# A minibinder against Aliivibrio DNA polymerase III subunit beta

The target was DNA polymerase III subunit beta from Aliivibrio.

Target sequence: MKKALFASVIMMALSSCQMTSLPQVDWQQDNKIEIMNTHIQLNSAVWIDQMPTIGTEEDESKLNVALTLTSKQVIAPELAIEKVVIRQGDDSWVLTDDEFEVRVHDNHTWEIAGQSFHNITADKLIDIAVQANDEWIIESDVQIDTVY

Starting binder sequence: NYFDDVDDLSAEELIALAERIVEYFSNEENIERLYRRFERAGLDPNALWQLFHKIFQTLRRIRRGPNDARIEALRSLLRQLREMLIAFEEAAAQ

Co-folded model of the target and the binder:
């Protein structure tokens, strides 16, 4: 009886941790999608600045993203950019819509600009997901540039 | 004339105004026509697009959970739109 009660408590605790609010990303999607009769393509520019840092422990890198949405059609201003998800291996990080900026360069080209402060391995590829109007736009195997 | 009383609008009235703006721009012809009119007037239509996007995003946030900060953000954005449309009317009159 004591062993069964202990196992139940552990399982409840693990279940609570497993209920984190990570989004259900459709990683099978392409970097080209149709949303609201508009054909949109995602291209990702991602880099790490090699800036002097203060401190003895540098566990997190500042990852910069500049995600470009392009279309031959007019991109309607009501297109909602809801989330950006960055994946490297088994790790994922979410930028919510208050953590990135949408910049309209023209009505065919939008840029999503943001920063993420997480442990990123600079010499490995990452995957980028953008959620727009409840649809996912994915660019896989993105190379991280190191800028100095 | 546009949004002359935006500072006096209630939360419900602000939301209704924003929803009418979204409805108008759900028509692709209206979007393209407004873009071209801003260009002809010598104004920056990309600034207008950015402002509309912010209005639409703020309205979506309010629909998920209204609060005073979100309502006041919407009021501020609609005030900015009013100023931009006034500038457009003045430029188009030339």
């Amino acid at each position: 009886m004591k062993k069964a009660l202990f196992a139940s408590v552990i399982m409840m605790a693990l279940s609570s941790c497993q209920m984190t609010s990570l989004p259900q990303v459709d990683w099978q999607q392409d970097n080209k999608i149709e949303i609201m009769n508009t054909h949109i393509q995602l291209n990702s520019a991602v880099w790490i600045d090699q800036m002097p840092t203060i401190g003895t422990e540098e566990d997190e890198s500042k990852l910069n993203v500049a995600l470009t949405l392009t279309s031959k059609q007019v991109i309607a201003p009501e297109l909602a950019i809801e989330k950006v998800v960055i994946r490297q291996g088994d790790d994922s990080w979410v930028l919510t819509d208050d953590e990135f900026e949408v910049r309209v360069h023209d009505n065919h080209t939008w840029e999503i600009a943001g920063q993420s402060f997480h442990n990123i391995t600079a010499d490995k590829l990452i995957d980028i997901a953008v959620q727009a109007n409840d649809e996912w736009i994915i660019e896989s195997d993105v190379q991280i540039d190191t800028v100095y | 004339n546009y949004f002359d009383d935006v500072d006096d609008l209630s939360a419900e009235e602000l939301i209704a105004l924003a929803e009418r703006i979204v409805e108008y721009f759900s028509n692709e012809e209206n979007i393209e026509r407004l873009y071209r009119r801003f260009e002809r007037a010598g104004l920056d239509p990309n600034a207008l697009w950015q402002l509309f996007h912010k209005i639409f995003q703020t309205l979506r946030r309010i629909r998920r959970g209204p609060n005073d900060a979100r309502i006041e953000a919407l009021r501020s954005l609609l005030r900015q739109l009013r100023e931009m449309l006034i500038a457009f009317e003045e430029a188009a009159a030339q």

All structures and outcomes described here were computed predictions, and none was confirmed by experiment.

## Y35V

Computed binding went down with Y35V. In the starting design, Tyr35 on binder helix 3 rested against Asn107 in a target loop, whereas valine made no lasting contact with the target. The short, branched side chain probably could not span the gap that the aromatic ring had bridged. The starting design remained the current lead.

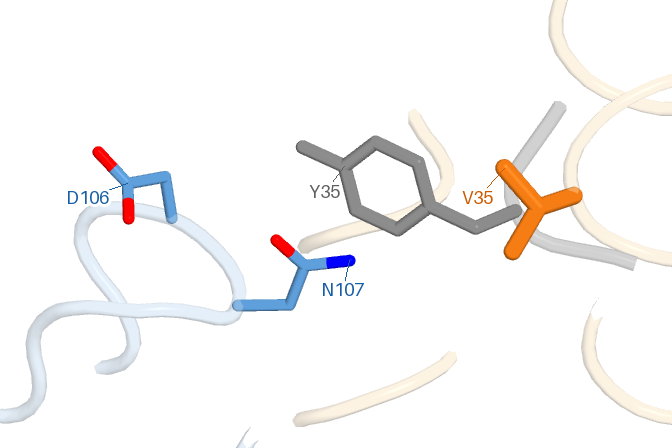
Y35V beside target Asp106 and Asn107, with the old side chain in gray, the new one in orange and target residues in blue. These views use one predicted model apiece and draw its polar contacts as dashes; some don't hold up in repeat predictions, and the text doesn't count them.

## H53S

The H53S mutant was predicted to bind far worse than the current lead. His53, on binder helix 4, had hydrogen-bonded to the backbone of target Pro77 and Leu79 while fitting against Pro77, Val102 and Trp110. With serine, the binder could not be placed reliably on the target. An imidazole ring combines polar nitrogens with a flat face, and serine was probably too small to reach the loop backbone or fill the space beside the strands. His53 was kept.

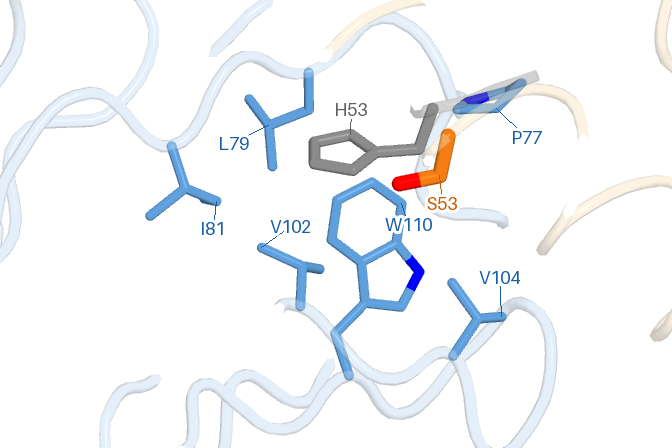
H53S among target Pro77, Leu79, Ile81, Val102, Val104 and Trp110.

## S26N+E32L+Q50N+F56L

Together, S26N+E32L+Q50N+F56L were expected to reduce affinity sharply. On binder helix 4, Gln50 had touched target Val104 and hydrogen-bonded to its backbone, while Phe56 had covered target Pro77 and Glu78. Binder Ser26 and Glu32 had only grazed target Glu78 and Val74, respectively.

The mutant gave no dependable complex and was dropped. Asparagine may have been too short to reach the strand, and leucine may have covered the loop less well, but no single change could be blamed.

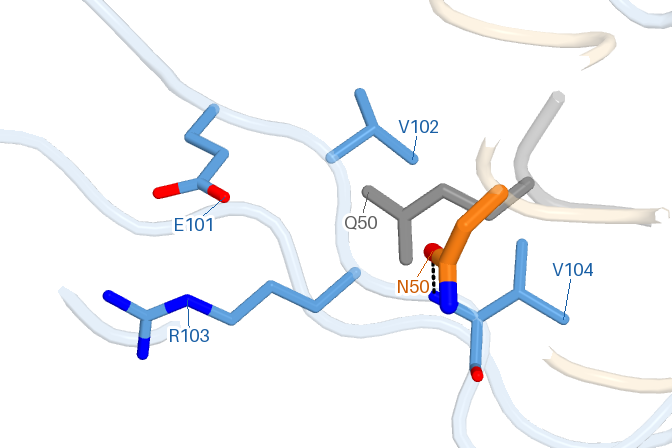
Q50N alongside target Glu101, Val102, Arg103 and Val104.

## F52Y

Adding a hydroxyl through F52Y lowered computed binding. Phe52 on binder helix 4 had leaned on target Pro77. Tyrosine kept that contact, and it also met target Glu78 and hydrogen-bonded to it. However, the binder shifted, and its Ile31 and Phe56 both lost contact with Pro77. The new polar interaction apparently did not repay the loss of nonpolar packing around the proline, and the current lead kept Phe52.

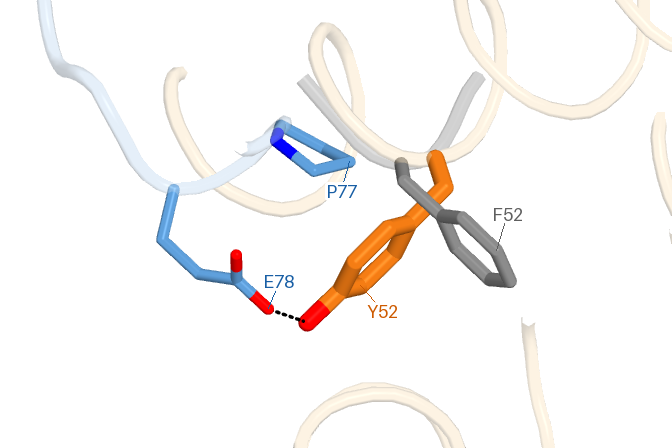
F52Y next to target Pro77 and Glu78.

## F25E+Y35L+R60V

The F25E+Y35L+R60V mutant was predicted to bind much worse. Arg60 on binder helix 4 had lain against target Ala80 and formed a salt bridge with Glu82, and binder Tyr35 had met target Asn107. Phe25 on binder helix 2 had no persistent target partner.

The mutant's position on the target was uncertain. Valine could not supply a salt bridge, and a charge in place of Phe25 might have disturbed the binder's own fold, though neither effect was isolated. None of the changes was retained.

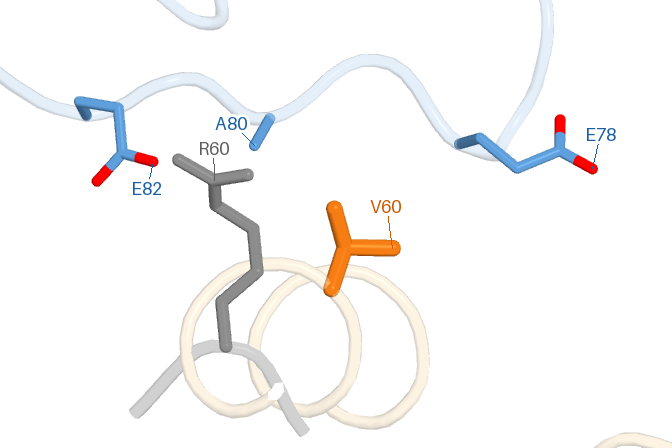
R60V near target Glu78, Ala80 and Glu82.

## Y35F+H53I+F56Y

Computed binding fell steeply with Y35F+H53I+F56Y. These changes affected the binder's Tyr35 contact with target Asn107, its Phe56 contacts with Pro77 and Glu78, and its His53 hydrogen bonds to the Pro77 and Leu79 backbone. No trustworthy bound arrangement emerged. An isoleucine side chain cannot hydrogen-bond, and the H53S result made this position a likely contributor, although the aromatic swaps may also have mattered. The current lead stood.

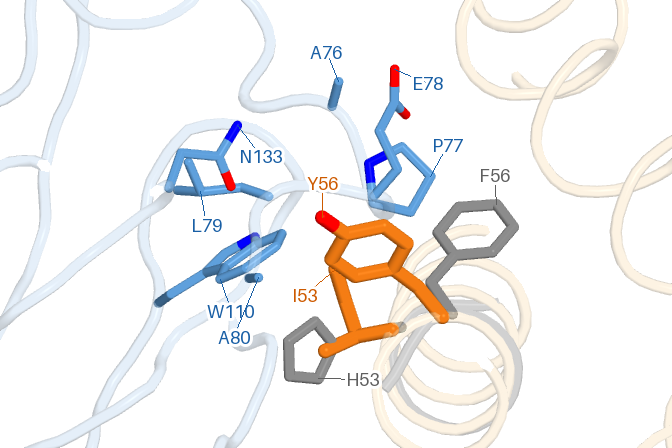
H53I+F56Y laid onto the earlier design's pose, near target residues including Pro77, Glu78, Leu79 and Trp110.

## F3L

F3L was expected to enhance affinity. The residue sat in a loop near the binder's N terminus, and neither phenylalanine nor leucine held a consistent contact with the target, so the contacts did not explain the gain. This mutant became the current lead.

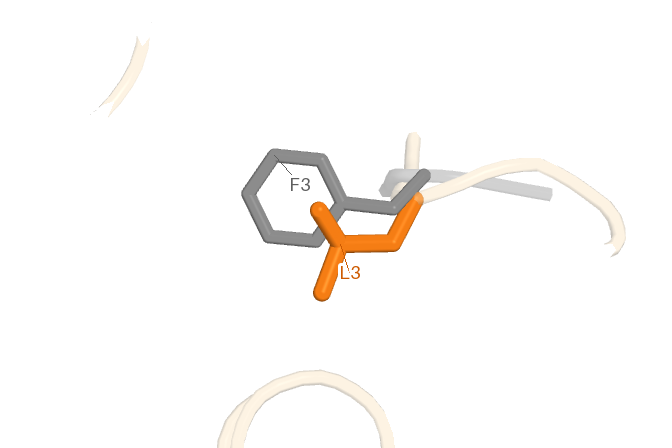
F3L, with no target residue close enough to be drawn.

## P45S+N46A+W49T

With P45S+N46A+W49T, all on binder helix 4, computed binding went up. Trp49 had spread across target Val74, Pro77, Val104, Asn107 and Trp110 and hydrogen-bonded to the Ile75 backbone. The smaller Thr49 still touched Pro77, Val104 and Trp110, and it hydrogen-bonded to Asn107. Binder Ser45 also bonded to Asn107, where proline had made no regular contact. Ala46 stayed against target Asp106 but gave up the asparagine's bond to the His105 backbone.

Elsewhere, binder Gln50 gained a hydrogen bond to the target Val102 backbone, while Gln57 lost its bond to the Ile81 backbone. Smaller side chains may have let the helix settle against the strand, with hydroxyls well suited to the Asn107 amide. The changes shared the credit and entered the current lead together.

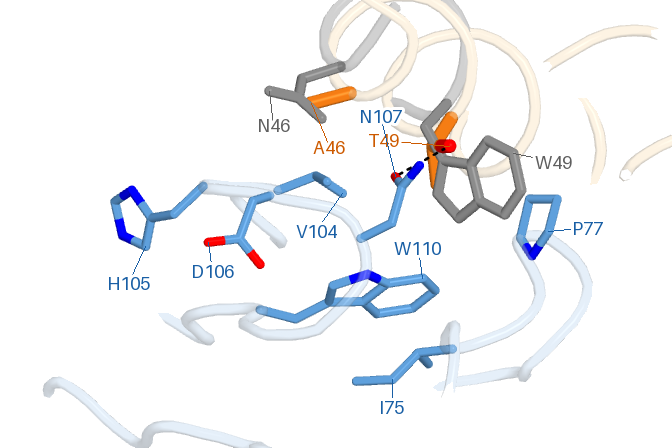
W49T+N46A with target Ile75, Pro77, Val104, His105, Asp106, Asn107 and Trp110.

## A46L

On its own, A46L caused a large drop in computed binding. Binder Ala46 had sat against target Asp106, and with leucine the prediction no longer settled on a reliable complex. Both alanine and asparagine had been accommodated here, which suggested that a bulkier nonpolar side chain fitted poorly so close to the acidic strand residue. Alanine stayed.

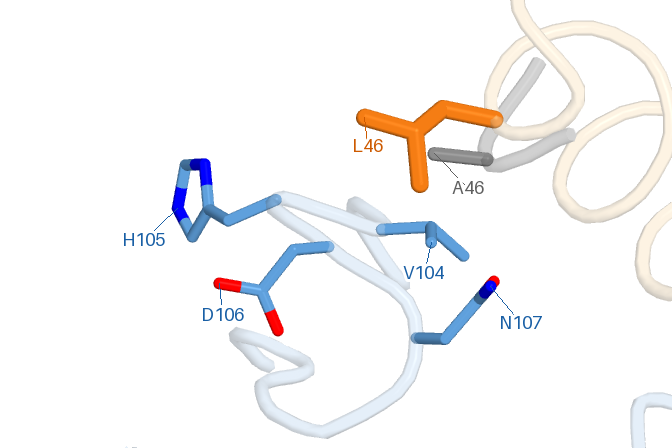
A46L facing target Val104, His105, Asp106 and Asn107.

## Y35N+Q50L+F56M+R60E

The Y35N+Q50L+F56M+R60E combination was predicted to bind far worse. In the current lead, binder Gln50 hydrogen-bonded to the backbone of target Val102 and Val104, Phe56 covered target Pro77 and Glu78, and Arg60 touched target Ala80. Binder Tyr35 by then only brushed the target.

The mutant could not be positioned with confidence and was set aside. Leucine lacked the amide needed for the strand bonds, and Glu60 may have been repelled by target Glu78 and Glu82, but these possible causes could not be separated.

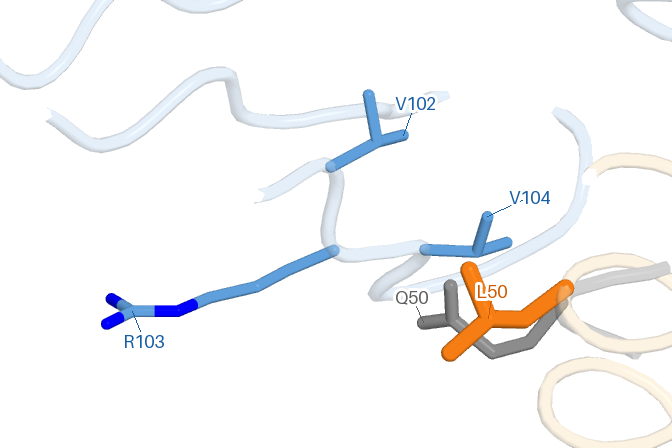
Q50L beside target Val102, Arg103 and Val104.

## A46H+T49K+Q50L+Q57K

A46H+T49K+Q50L+Q57K was expected to reduce affinity greatly. Along binder helix 4, Ala46 had touched target Asp106, Thr49 had bonded to Asn107, Gln50 to the strand backbone and Gln57 to Asp97. No credible placement was found for the mutant. Histidine may have crowded position 46, as leucine seemed to, while Lys49 would have brought a charge toward the nonpolar target residues Pro77, Val104 and Trp110. The Gln50 amide was also missing again. The current lead was unchanged.

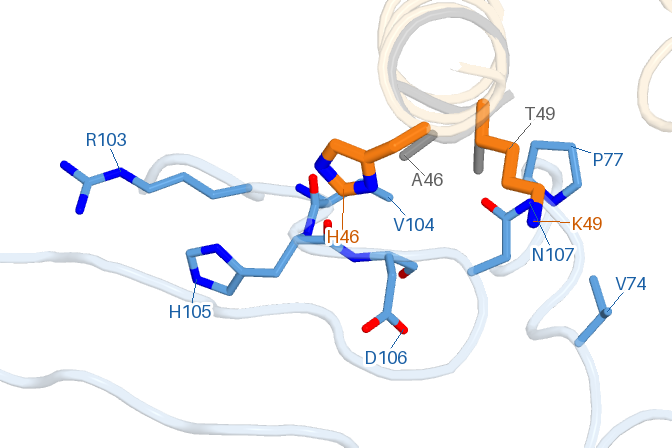
T49K+A46H superimposed on the earlier design's pose, near target residues including Pro77, Val104, Asp106 and Asn107.

## I31F+Y35F+T49Y+A93S

Computed binding went far down with I31F+Y35F+T49Y+A93S. Binder Tyr49 kept threonine's nonpolar partners and hydrogen-bonded to target Trp110 and the Ile75 backbone instead of Asn107. Binder Phe31 touched target Pro77 as isoleucine had, Phe35 only skimmed Asn107, and position 93 on helix 5 had no stable target contact before or after.

Meanwhile, binder Ser45 lost its bond to target Asn107, Ala46 left Asp106 and Arg61 left Asp98. The tyrosine may have made its own contacts at the expense of others along the helix. It was not tested alone, however, and tryptophan had fitted here earlier, so bulk was at best a partial explanation. The mutant was discarded.

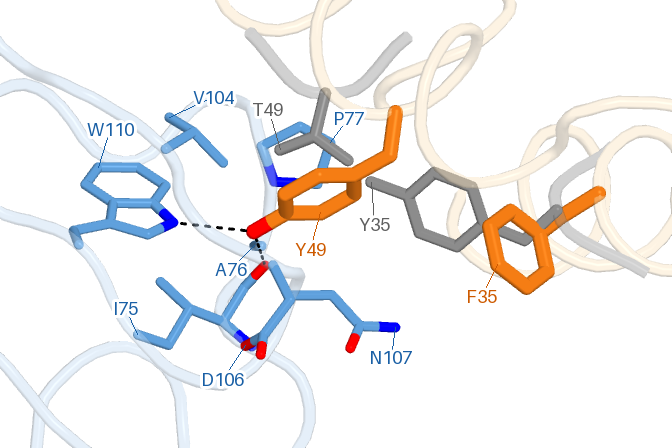
T49Y+Y35F with target Ile75, Ala76, Pro77, Val104, Asp106, Asn107 and Trp110.

## E28Y+I31F+F52L+K54E

The E28Y+I31F+F52L+K54E mutant was predicted to bind better. On binder helix 3, Glu28 had lacked a regular partner, whereas Tyr28 lay against target Val74 and Ala76. Phe31 kept isoleucine's contact with target Pro77 and extended to Val74. On helix 4, Leu52 still met Pro77, and position 54 engaged the target with neither charge.

Binder Ser26 and Tyr35 gained contacts with target Glu78 and Val74, respectively. Binder Gln57 recovered its bond to the target Ile81 backbone, while Arg61 lost touch with Asp98. Fuller coverage of the nonpolar loop plausibly drove the gain, though no change was isolated. The whole set was carried into the current lead.

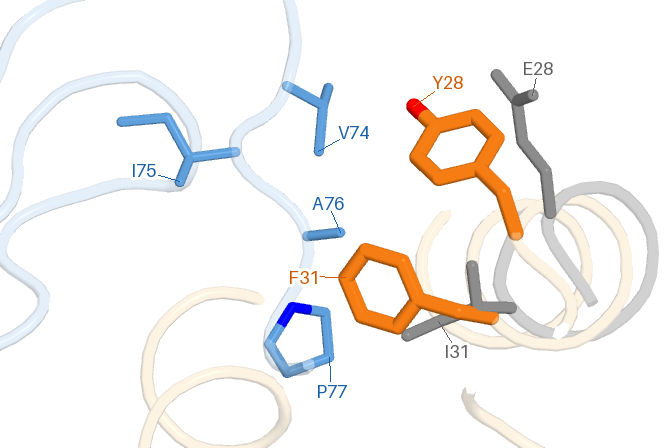
I31F+E28Y beside target Val74, Ile75, Ala76 and Pro77.

## Y28M+Y35T+H53D+Q57L

A large loss of affinity was expected from Y28M+Y35T+H53D+Q57L. Binder Tyr28 and Tyr35 had both rested on target Val74, while His53 had bonded to the backbone of target Pro77 and Leu79, and Gln57 to that of Ile81. The mutant's binding geometry was unresolved. Aspartate would be a poor partner for backbone carbonyls, consistent with the other His53 replacements, but losing the aromatic rings and the amide could also have contributed. The changes were not adopted.

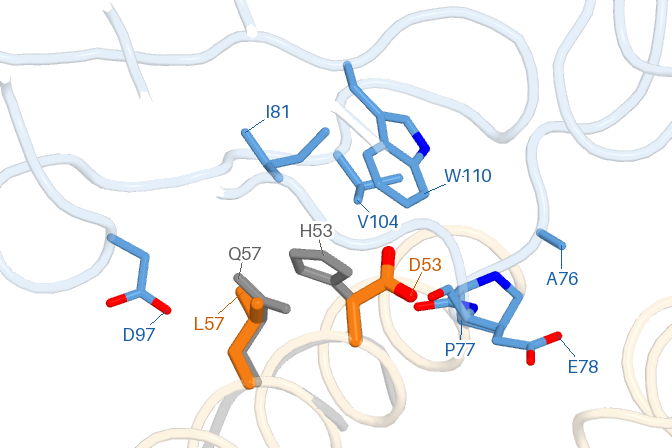
H53D+Q57L laid onto the earlier design's pose, near target residues including Pro77, Ile81, Asp97 and Trp110.

## F31Y

F31Y left computed binding about the same. Binder Tyr31 contacted target Val74 and Pro77 just as phenylalanine had, suggesting that the ring did the work and the hydroxyl added little. The current lead kept Phe31.

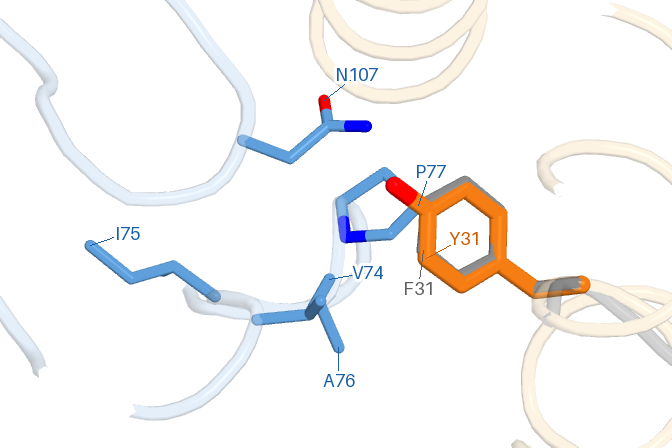
F31Y with target Val74, Ile75, Ala76, Pro77 and Asn107.

## F3L+E28Y+I31F+P45S+N46A+W49T+F52L+K54E

The best design overall combined these changes. It was predicted to bind far better than the starting design, and its interface was modelled with confidence.

Final binder sequence: NYLDDVDDLSAEELIALAERIVEYFSNYENFERLYRRFERAGLDSAALTQLLHEIFQTLRRIRRGPNDARIEALRSLLRQLREMLIAFEEAAAQ

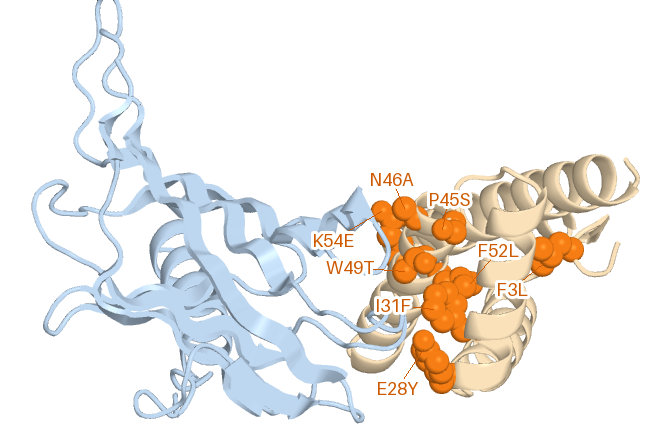
The whole final complex, with the target in pale blue, the binder in pale orange and side chains that differ from the start as orange spheres.

## What the predictions favored

The predictions favored a binder whose helix 4 offered polar side chains to the target's backbone. Binder His53 had the strongest support, bonding to the target loop at Pro77 and Leu79 while contacting Val102 and Trp110. Binder Gln50 bonded to the strand at target Val102 and Val104, and Gln57 to Ile81, although both glutamines were only ever replaced alongside other changes. Near target Asp106 and Asn107, the preferred set was small: Ser45, Ala46 and Thr49. Farther along the helix, Arg60 bonded to the target Glu78 backbone, and Arg61 and Arg64, which were never varied, formed salt bridges with Asp97.

The target loop from Val74 to Glu78 was best matched by aromatic or nonpolar side chains, supplied by binder Tyr28, Phe31, Tyr35, Leu52 and Phe56. Single changes argued against serine at binder position 53, leucine at 46, valine at 35 and tyrosine at 52. Combined changes cautioned, less firmly, against losing Gln50, placing lysine or tyrosine at 49, or replacing Arg60. New hydrogen bonds did not guarantee better computed binding, particularly when neighboring residues lost their hold on target Pro77 or Asn107.